# Shaping a minibinder against a MaoC family dehydratase

The edge of a beta sheet poses a double chemical problem. Its backbone offers hydrogen bonds to a partner strand, but that strand's side chains must also suit whatever lies on either side. On this target, a MaoC family dehydratase from a Chloroflexota bacterium, the surroundings mix hydrophobic groups, glycines and charged residues.

Target sequence: MGSVITDVMQSFIGAKSPPITYRVSHRDVARFNAAIRGVLPPVENDPDLEGNEAMIEANPLILRSFITAPFDPPFPEPFHDVLDGGSRFKFIRPVVAGDEITAVRKMQEIFEKSGRFGPMLFKITEVSYSDASGELVATQESTSISYGRPAGSV

Starting minibinder, 78 residues: MWKLVRRVRLPGGITIIRAERNNPDGSRTTLYIIIFEKPDGSIDIYRLKKDPNTELLDFEELLEQLGLDPEKFLPYMR

Computed backbone of the complex, before any changes:
Amino acid sequence: MGSVITDVMQSFIGAKSPPITYRVSHRDVARFNAAIRGVLPPVENDPDLEGNEAMIEANPLILRSFITAPFDPPFPEPFHDVLDGGSRFKFIRPVVAGDEITAVRKMQEIFEKSGRFGPMLFKITEVSYSDASGELVATQESTSISYGRPAGSV
Amino acid sequence: MWKLVRRVRLPGGITIIRAERNNPDGSRTTLYIIIFEKPDGSIDIYRLKKDPNTELLDFEELLEQLGLDPEKFLPYMR
Repeated sequence: MGSVITDVMQSFIGAKSPPITYRVSHRDVARFNAAIRGVLPPVENDPDLEGNEAMIEANPLILRSFITAPFDPPFPEPFHDVLDGGSRFKFIRPVVAGDEITAVRKMQEIFEKSGRFGPMLFKITEVSYSDASGELVATQESTSISYGRPAGSV
Repeated sequence: MWKLVRRVRLPGGITIIRAERNNPDGSRTTLYIIIFEKPDGSIDIYRLKKDPNTELLDFEELLEQLGLDPEKFLPYMR
């Protein structure tokens, strides 16, 4: 006992979010690639961003814009504050205009570490991005770190 | 709303980005994004955000909590 991890939380290991499907249009690819240039500066004189390839292939980080549904029922968060613990993307093939991509998040691991300000709850999730034929296109493993003030407190 | 302030490329496929956002109360939030492009084609992304009035951890401690070497990255976060 003495842990912030409850039996209900443990029961989420292996749980999957409801699927969400995104259709990737040429316009979406163009908009995302332009937005990346506006937030992240482009590499100067990058010919791979010109012409037809820019209109067909999305920058692979477009997948970060494909949100997943919340778990149902929702995860019972124990703390108010959440720190982004990083993400790892693995790409199996490029996302291209015309793709239909289905995103599903799976709870892979839940554990606790002691921190300077009390216990921290770590959650490792994996998003699977699959195409219309069911083939995996990419994955994103993400870590969230919850800590500090108990949930529901002001 | 986010303004790009600086982008640095390091050896080994590493990019460090500093972005800033003005908050409604007149304060400023700083975001550092560290991107690792791995030889196998995978990409790791870390986002370190610090609110000037409410953050309990400094950047050294944030880097340590994320498993990132402070001696390597802190020089680019000043």

The starting binder paired its fourth strand with the backbone of target S87 and F89, while its helix lay against target R116, F117 and M120. At each step, a script applied mutations to the baseline, meaning the best design so far. All structures and outcomes here were predicted by a model, and none was tested experimentally.

## Step 1: I43M and D44R

Binder I43 rested against target L61 and F91 and shared a backbone hydrogen bond with F89, while binder D44 formed a salt bridge with target R88. Together, I43M and D44R were expected to hurt badly. No reliable binding arrangement emerged. Placing arginine opposite arginine probably turned attraction into repulsion, though the methionine may also have contributed.

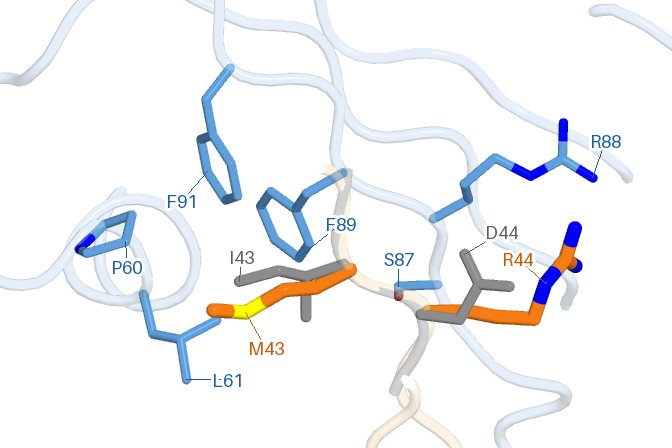
I43M and D44R near target L61, R88, F89 and F91, with old side chains in gray, new ones in orange and target residues in blue. In every panel, a dashed line is a polar contact in that particular model; only those that persist from model to model count as bonds in the text.

## Step 2: S42I and Q65R

S42I replaced a serine that touched target K90, and Q65R a glutamine that touched target M120. The variant was far inferior by the score. Binder I42 now met target R88, and R65 had no steady partner. Although binder G41 gained a backbone hydrogen bond with target F91, binder I45 lost target L61, suggesting a less favorable seating of the strand.

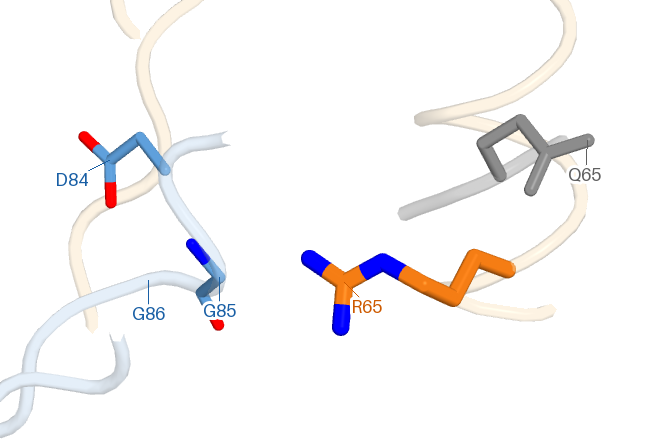
Q65R near target D84, G85 and G86, with the old binder overlaid on the new pose.

## Step 3: I17Y and I43E

I17Y changed a residue that grazed target L40, while I43E changed the isoleucine beside target L61 and F91. This pair was predicted to destabilize the complex severely. The binder could not be placed with confidence. A likely cause was the cost of pulling a charged glutamate out of water into a hydrophobic patch, although the tyrosine was not tested separately.

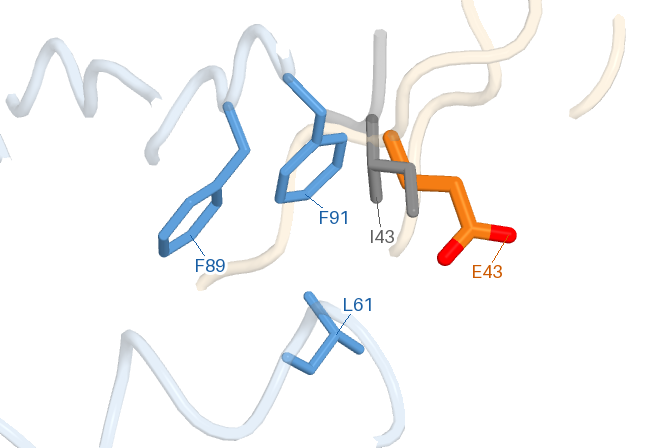
I43E overlaid on the baseline pose, beside target L61, F89 and F91.

## Step 4: L4A and E61H

Binder L4 only brushed target V39, whereas binder E61 lay against target R116 in a salt bridge. L4A with E61H was expected to reduce affinity. Binder A4 kept the faint contact, and H61 touched target G115, R116 and F117 and hydrogen-bonded to the R116 backbone. These contacts may not have repaid the lost salt bridge, or the smaller alanine may have weakened the binder's own fold.

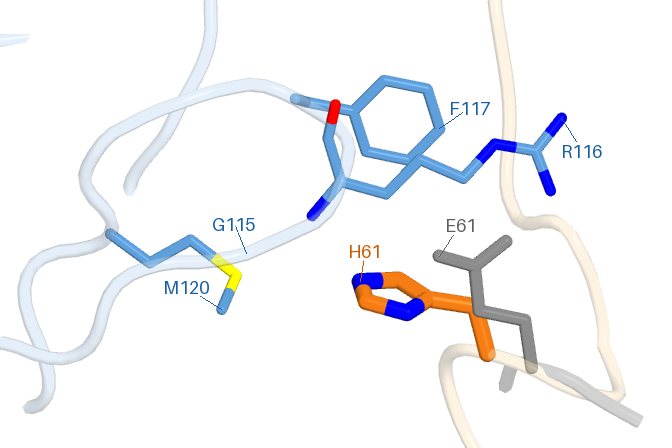
E61H beside target G115, R116, F117 and M120.

## Step 5: D44R, L57I, E61D and Q65F

D44R and E61D altered the salt-bridge partners of target R88 and R116, while L57I and Q65F altered residues touching target F117 and M120. A large loss of affinity was predicted, and no dependable pose was found. As in step 1, arginine facing target R88 was a suspect, but any of these mutations could have played a part.

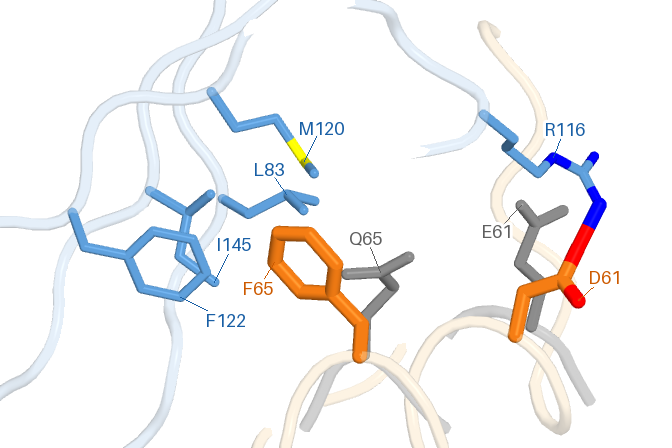
Q65F and E61D with target L83, R116, M120, F122 and I145.

## Step 6: I45V and N53D

I45V shortened a side chain that touched target L61, R64 and F89, and N53D changed a loop residue with no steady target contact. By the score, the result was essentially a tie, so the baseline stayed. Binder V45 retained contact with target F89 and the backbone hydrogen bond with S87. Valine, branched like isoleucine and well suited to strands, apparently preserved what mattered.

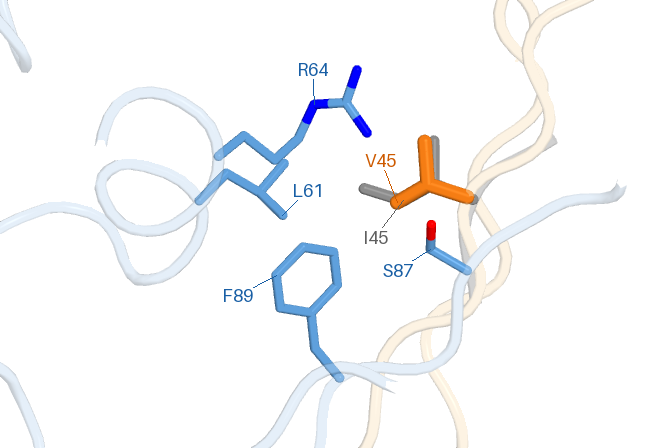
I45V among target L61, R64, S87 and F89.

## Step 7: I17V, I45N, E61S and L66S

I17V lay near target L40, and I45N changed the strand residue facing target L61, R64 and F89. In the helix, E61S and L66S replaced the partners of target R116 and G85. The combination was expected to hurt greatly, and it left the binder's position uncertain. Trading hydrophobic side chains for small polar ones, while also removing an acid, plausibly weakened both strand and helix contacts.

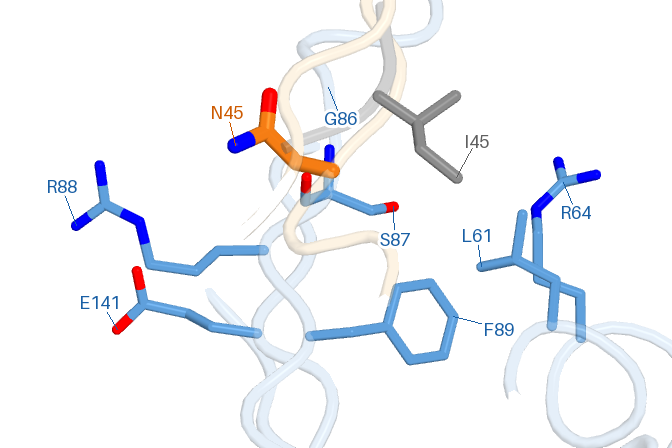
I45N overlaid on the baseline pose, near target L61, R64, S87 and F89.

## Step 8: Y46S and L66M

Binder Y46 covered target G85 and G86, and binder L66 also met G85. Introducing Y46S and L66M was predicted to destabilize the complex markedly, with no trustworthy arrangement to inspect. Glycines leave their backbone exposed as a surface for a flat ring, and serine was probably too small to cover it. The methionine's share remained unknown.

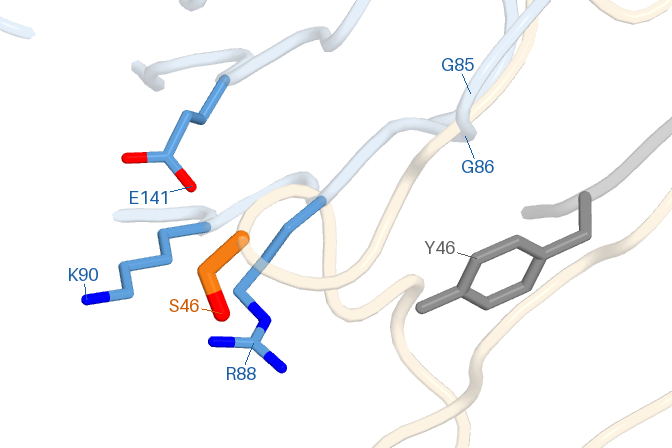
Y46S overlaid on the baseline pose, near target G85, G86 and R88.

## Step 9: E37Y and E61Y

E37Y replaced a glutamate with no steady target partner, and E61Y replaced the one bridged to target R116. The pair was expected to enhance affinity, and both mutations entered the baseline.

Binder Y37 settled against target P41, while Y61 lay along target R116 and hydrogen-bonded to its backbone. Aromatic rings pack well against proline and arginine, which may have outweighed the missing salt bridge and the lost contacts of binder Y46 with target G85 and binder Q65 with target M120. Neither tyrosine could be credited alone.

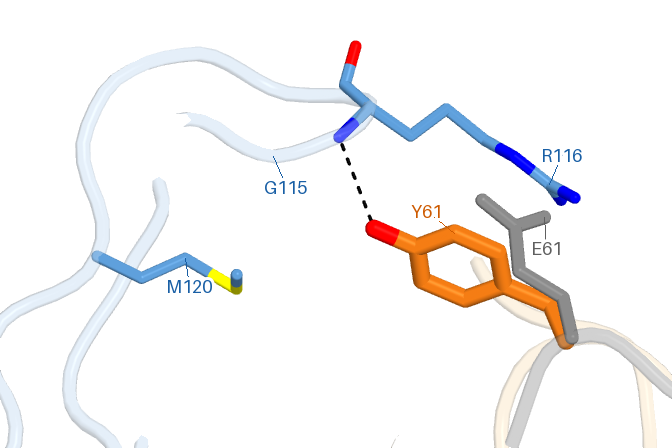
E61Y beside target G115, R116 and M120.

## Step 10: Y37E, I45V, R47E and L57M

Y37E and L57M changed the partners of target P41 and F117. I45V trimmed the residue facing target L61, R64 and F89, and R47E reversed a charge that lay near target R64 and paired with D84. By the score, this design was far inferior.

Binder V45 kept its contacts, but E47 merely exchanged one conflict for another, attracting target R64 while approaching the acidic D84. Binder E37 lost target P41, and M57 only skimmed target R116. The lost packing probably contributed to the decline.

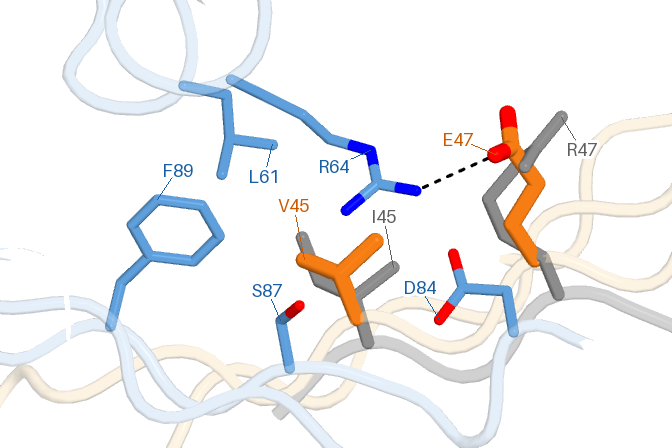
I45V and R47E with target L61, R64, D84, S87 and F89.

## Step 11: I45V, L57D, L62I and L66V

I45V, facing target L61, R64 and F89, now came with L57D, L62I and L66V, at helix positions touching target F117, L83 and G85, respectively. The set was predicted to stabilize the complex, and all four were carried forward.

Binder D57 hydrogen-bonded through its backbone to target R116, I62 reached both target L83 and F117, and V66 stayed on target G85. Binder V45 held target S87 and F89, Y46 regained target G85, and R47 lost its salt bridge with target D84. Since I45V had belonged to a neutral pair in step 6, a better-fitting helix seemed the likelier explanation.

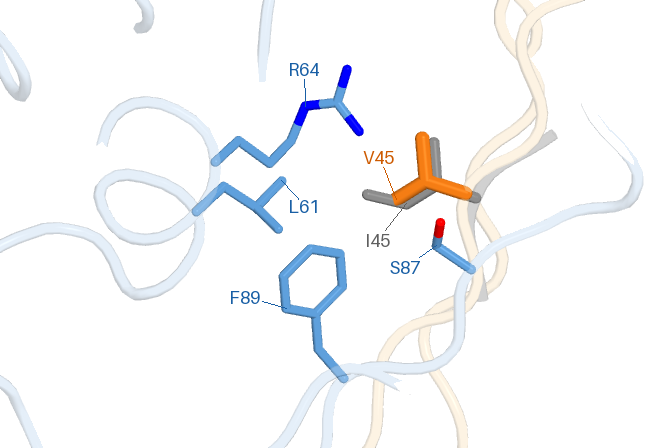
I45V beside target L61, R64, S87 and F89.

## Step 12: Y37L, D44E, D57V and V66R

Y37L, D44E, D57V and V66R changed residues contacting target P41, R88, R116 and G85, in that order. They were expected to reduce affinity sharply.

The binder shifted. Its R66 formed a salt bridge with target E141 and hydrogen bonds with G86 and T143, and its E44 still paired with target R88. However, binder L37 and V57 had no steady partners, Y46 left target G85, and Y61 lost its hydrogen bond to target R116. The new polar contacts apparently could not make up for the disturbed fit.

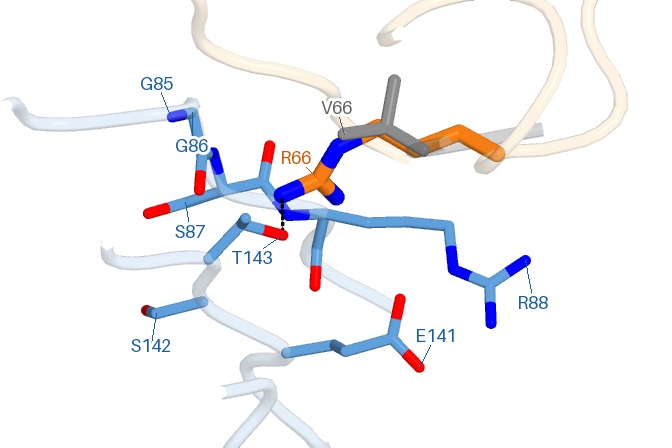
V66R near target G86, R88, E141 and T143, with the old binder overlaid on the new pose.

## Step 13: S42F and I43L

S42F enlarged the residue beside target K90, and I43L moved the branch point of the side chain touching target L61 and F91. The prediction was a strongly destabilized complex. Binder F42 touched target R88 and K90, while L43 kept target F91 and the F89 hydrogen bond but lost L61. The patch may need isoleucine's particular shape, or the bulky phenylalanine may have unsettled the strand.

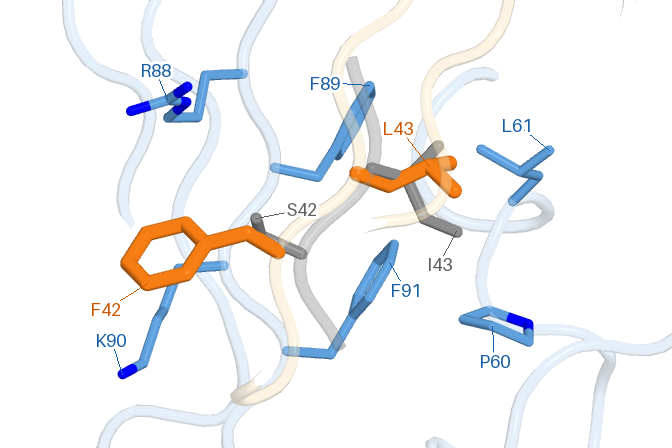
I43L and S42F with target L61, R88, F89, K90 and F91.

## Step 14: G41F, V45S, D58Y and Y61D

G41F changed a glycine at the fringe of target F91, and V45S the valine against target F89. D58Y and Y61D replaced residues that both touched target R116 and F117, with binder D58 supplying a salt bridge to R116. These mutations were expected to hurt substantially. No clear pose remained, perhaps because the strand lost hydrophobic packing just as the helix contacts were disrupted.

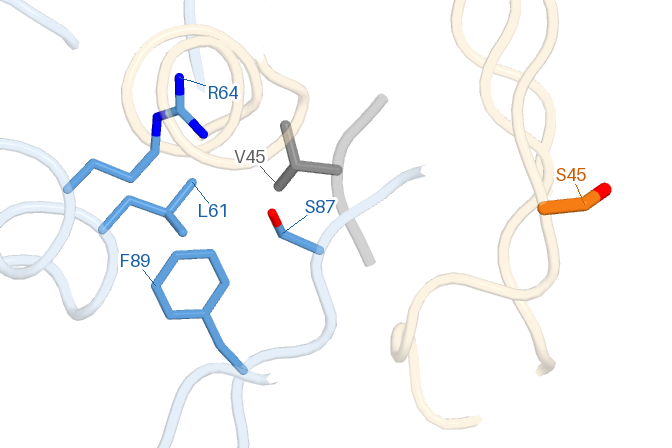
V45S overlaid on the baseline pose, among target L61, R64, S87 and F89.

## Step 15: Y37K and R47K

Binder Y37 leaned on target P41, while R47 lay against target R64 and hydrogen-bonded through its backbone to D84. With Y37K and R47K, the design was inferior by the score. Binder K37 had no lasting contact, and K47 kept the hydrogen bond and the nearby like charge but no longer packed against target R64. Those losses probably outweighed a new contact between binder V66 and target L83.

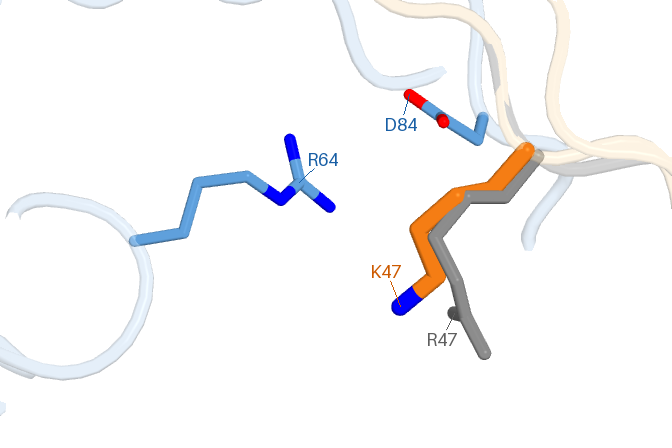
R47K with target R64 and D84.

## Step 16: Y37S, V45S, R47H and D58W

Y37S and V45S replaced the side chains against target P41 and F89. R47H changed the neighbor of target R64 and D84, and D58W the acid paired with target R116. Affinity was expected to fall steeply, and the model could not settle on a placement. As in steps 7 and 14, a polar residue at binder position 45 was one plausible cause among several.

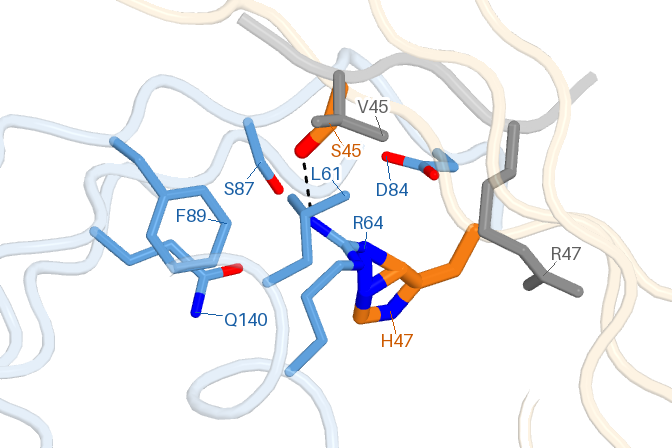
V45S and R47H near target L61, R64, D84, S87 and F89.

## Step 17: R9I, G41N, Y46I and Y61F

R9I and G41N changed residues that lightly touched target P41 and P42, and target F91, respectively. Y46I replaced the ring over target G85 and G86, and Y61F removed the hydroxyl from the tyrosine bonded to target R116. The variant proved far inferior by the score.

Binder I9 lost contact, N41 remained peripheral, and I46 scarcely reached the glycines. Binder F61 met target R116, F117 and M120 without the hydrogen bond. Losing either tyrosine could have been costly.

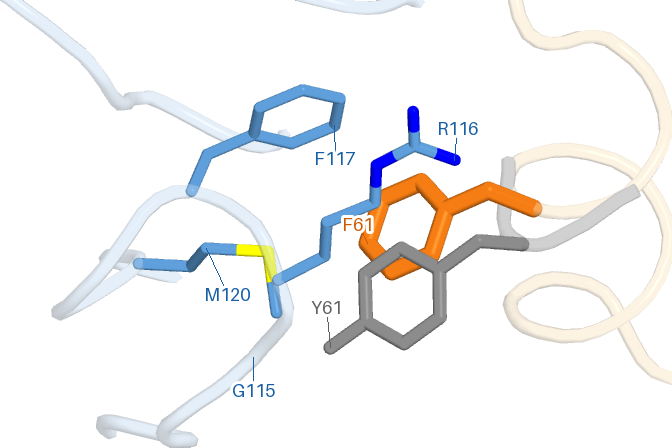
Y61F beside target G115, R116, F117 and M120.

## Step 18: T15I and S42A

T15I changed a threonine with no steady target contact, and S42A changed the serine against target K90. The two were expected to help and were kept in the new baseline.

Binder I15 joined Y37 on target P41, and A42 touched target R88. Binder I43 also gained target P60, and V45 gained target R64. Added hydrophobic surface and a closer seating of the strand may both have mattered, but their effects were not separated.

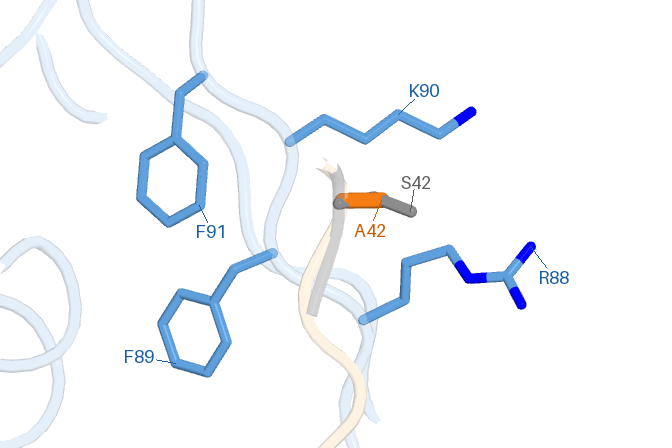
S42A near target R88, F89, K90 and F91.

## Step 19: L48I and E55T

L48I altered a residue that just grazed target D84, and E55T a loop residue without a steady partner. Predicted affinity was about unchanged, and neither mutation was kept. Binder I48 and T55 were as peripheral as their predecessors, which probably explained the indifference.

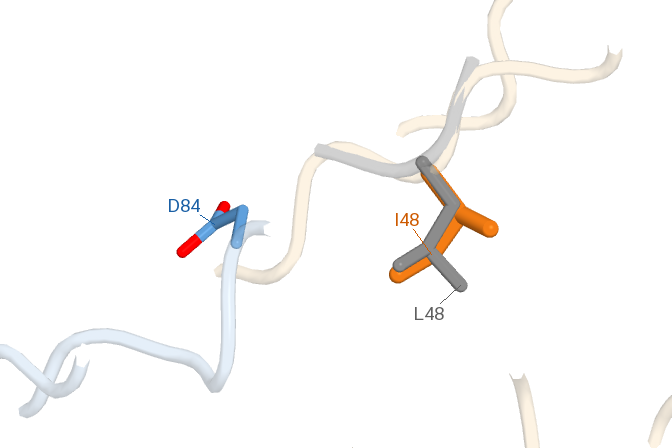
L48I beside target D84.

## The final design

The best design came from step 18 and was far superior to the start by the score, with a confidently predicted interface. It carried T15I, E37Y, S42A, I45V, L57D, E61Y, L62I and L66V.

Final sequence: MWKLVRRVRLPGGIIIIRAERNNPDGSRTTLYIIIFYKPDGAIDVYRLKKDPNTELDDFEYILEQVGLDPEKFLPYMR

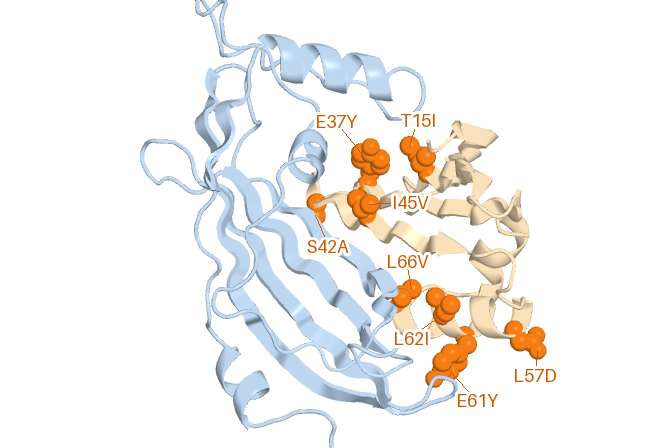
The whole final complex, with the target in pale blue, the binder in pale orange and side chains that differ from the start as orange spheres.

## What this target wants from a binder

Because mutations always came in groups, preferences at single positions remain inferences. The predictions favored a strand paired with target S87 and F89, with branched hydrophobic side chains on one face: isoleucine at binder position 43 against target P60, L61 and F91, and valine or isoleucine at 45 against target F89. On the other face, they favored aspartate at 44 for target R88 and tyrosine at 46 over target G85 and G86. The better designs also kept a small residue at 42 and arginine at 47.

On one flank, the predictions favored covering target P41 with binder I15 and Y37. On the other, they favored surrounding target R116 and F117 with acids at binder positions 57 and 58, a hydrogen-bonding tyrosine at 61 and isoleucine at 62, while valine at 66 rested on target G85.

They disfavored designs with polar side chains at binder positions 43 or 45, arginine at 44, bulk at 42, or no ring at 37 or 46. New salt bridges did not rescue variants that gave up established packing.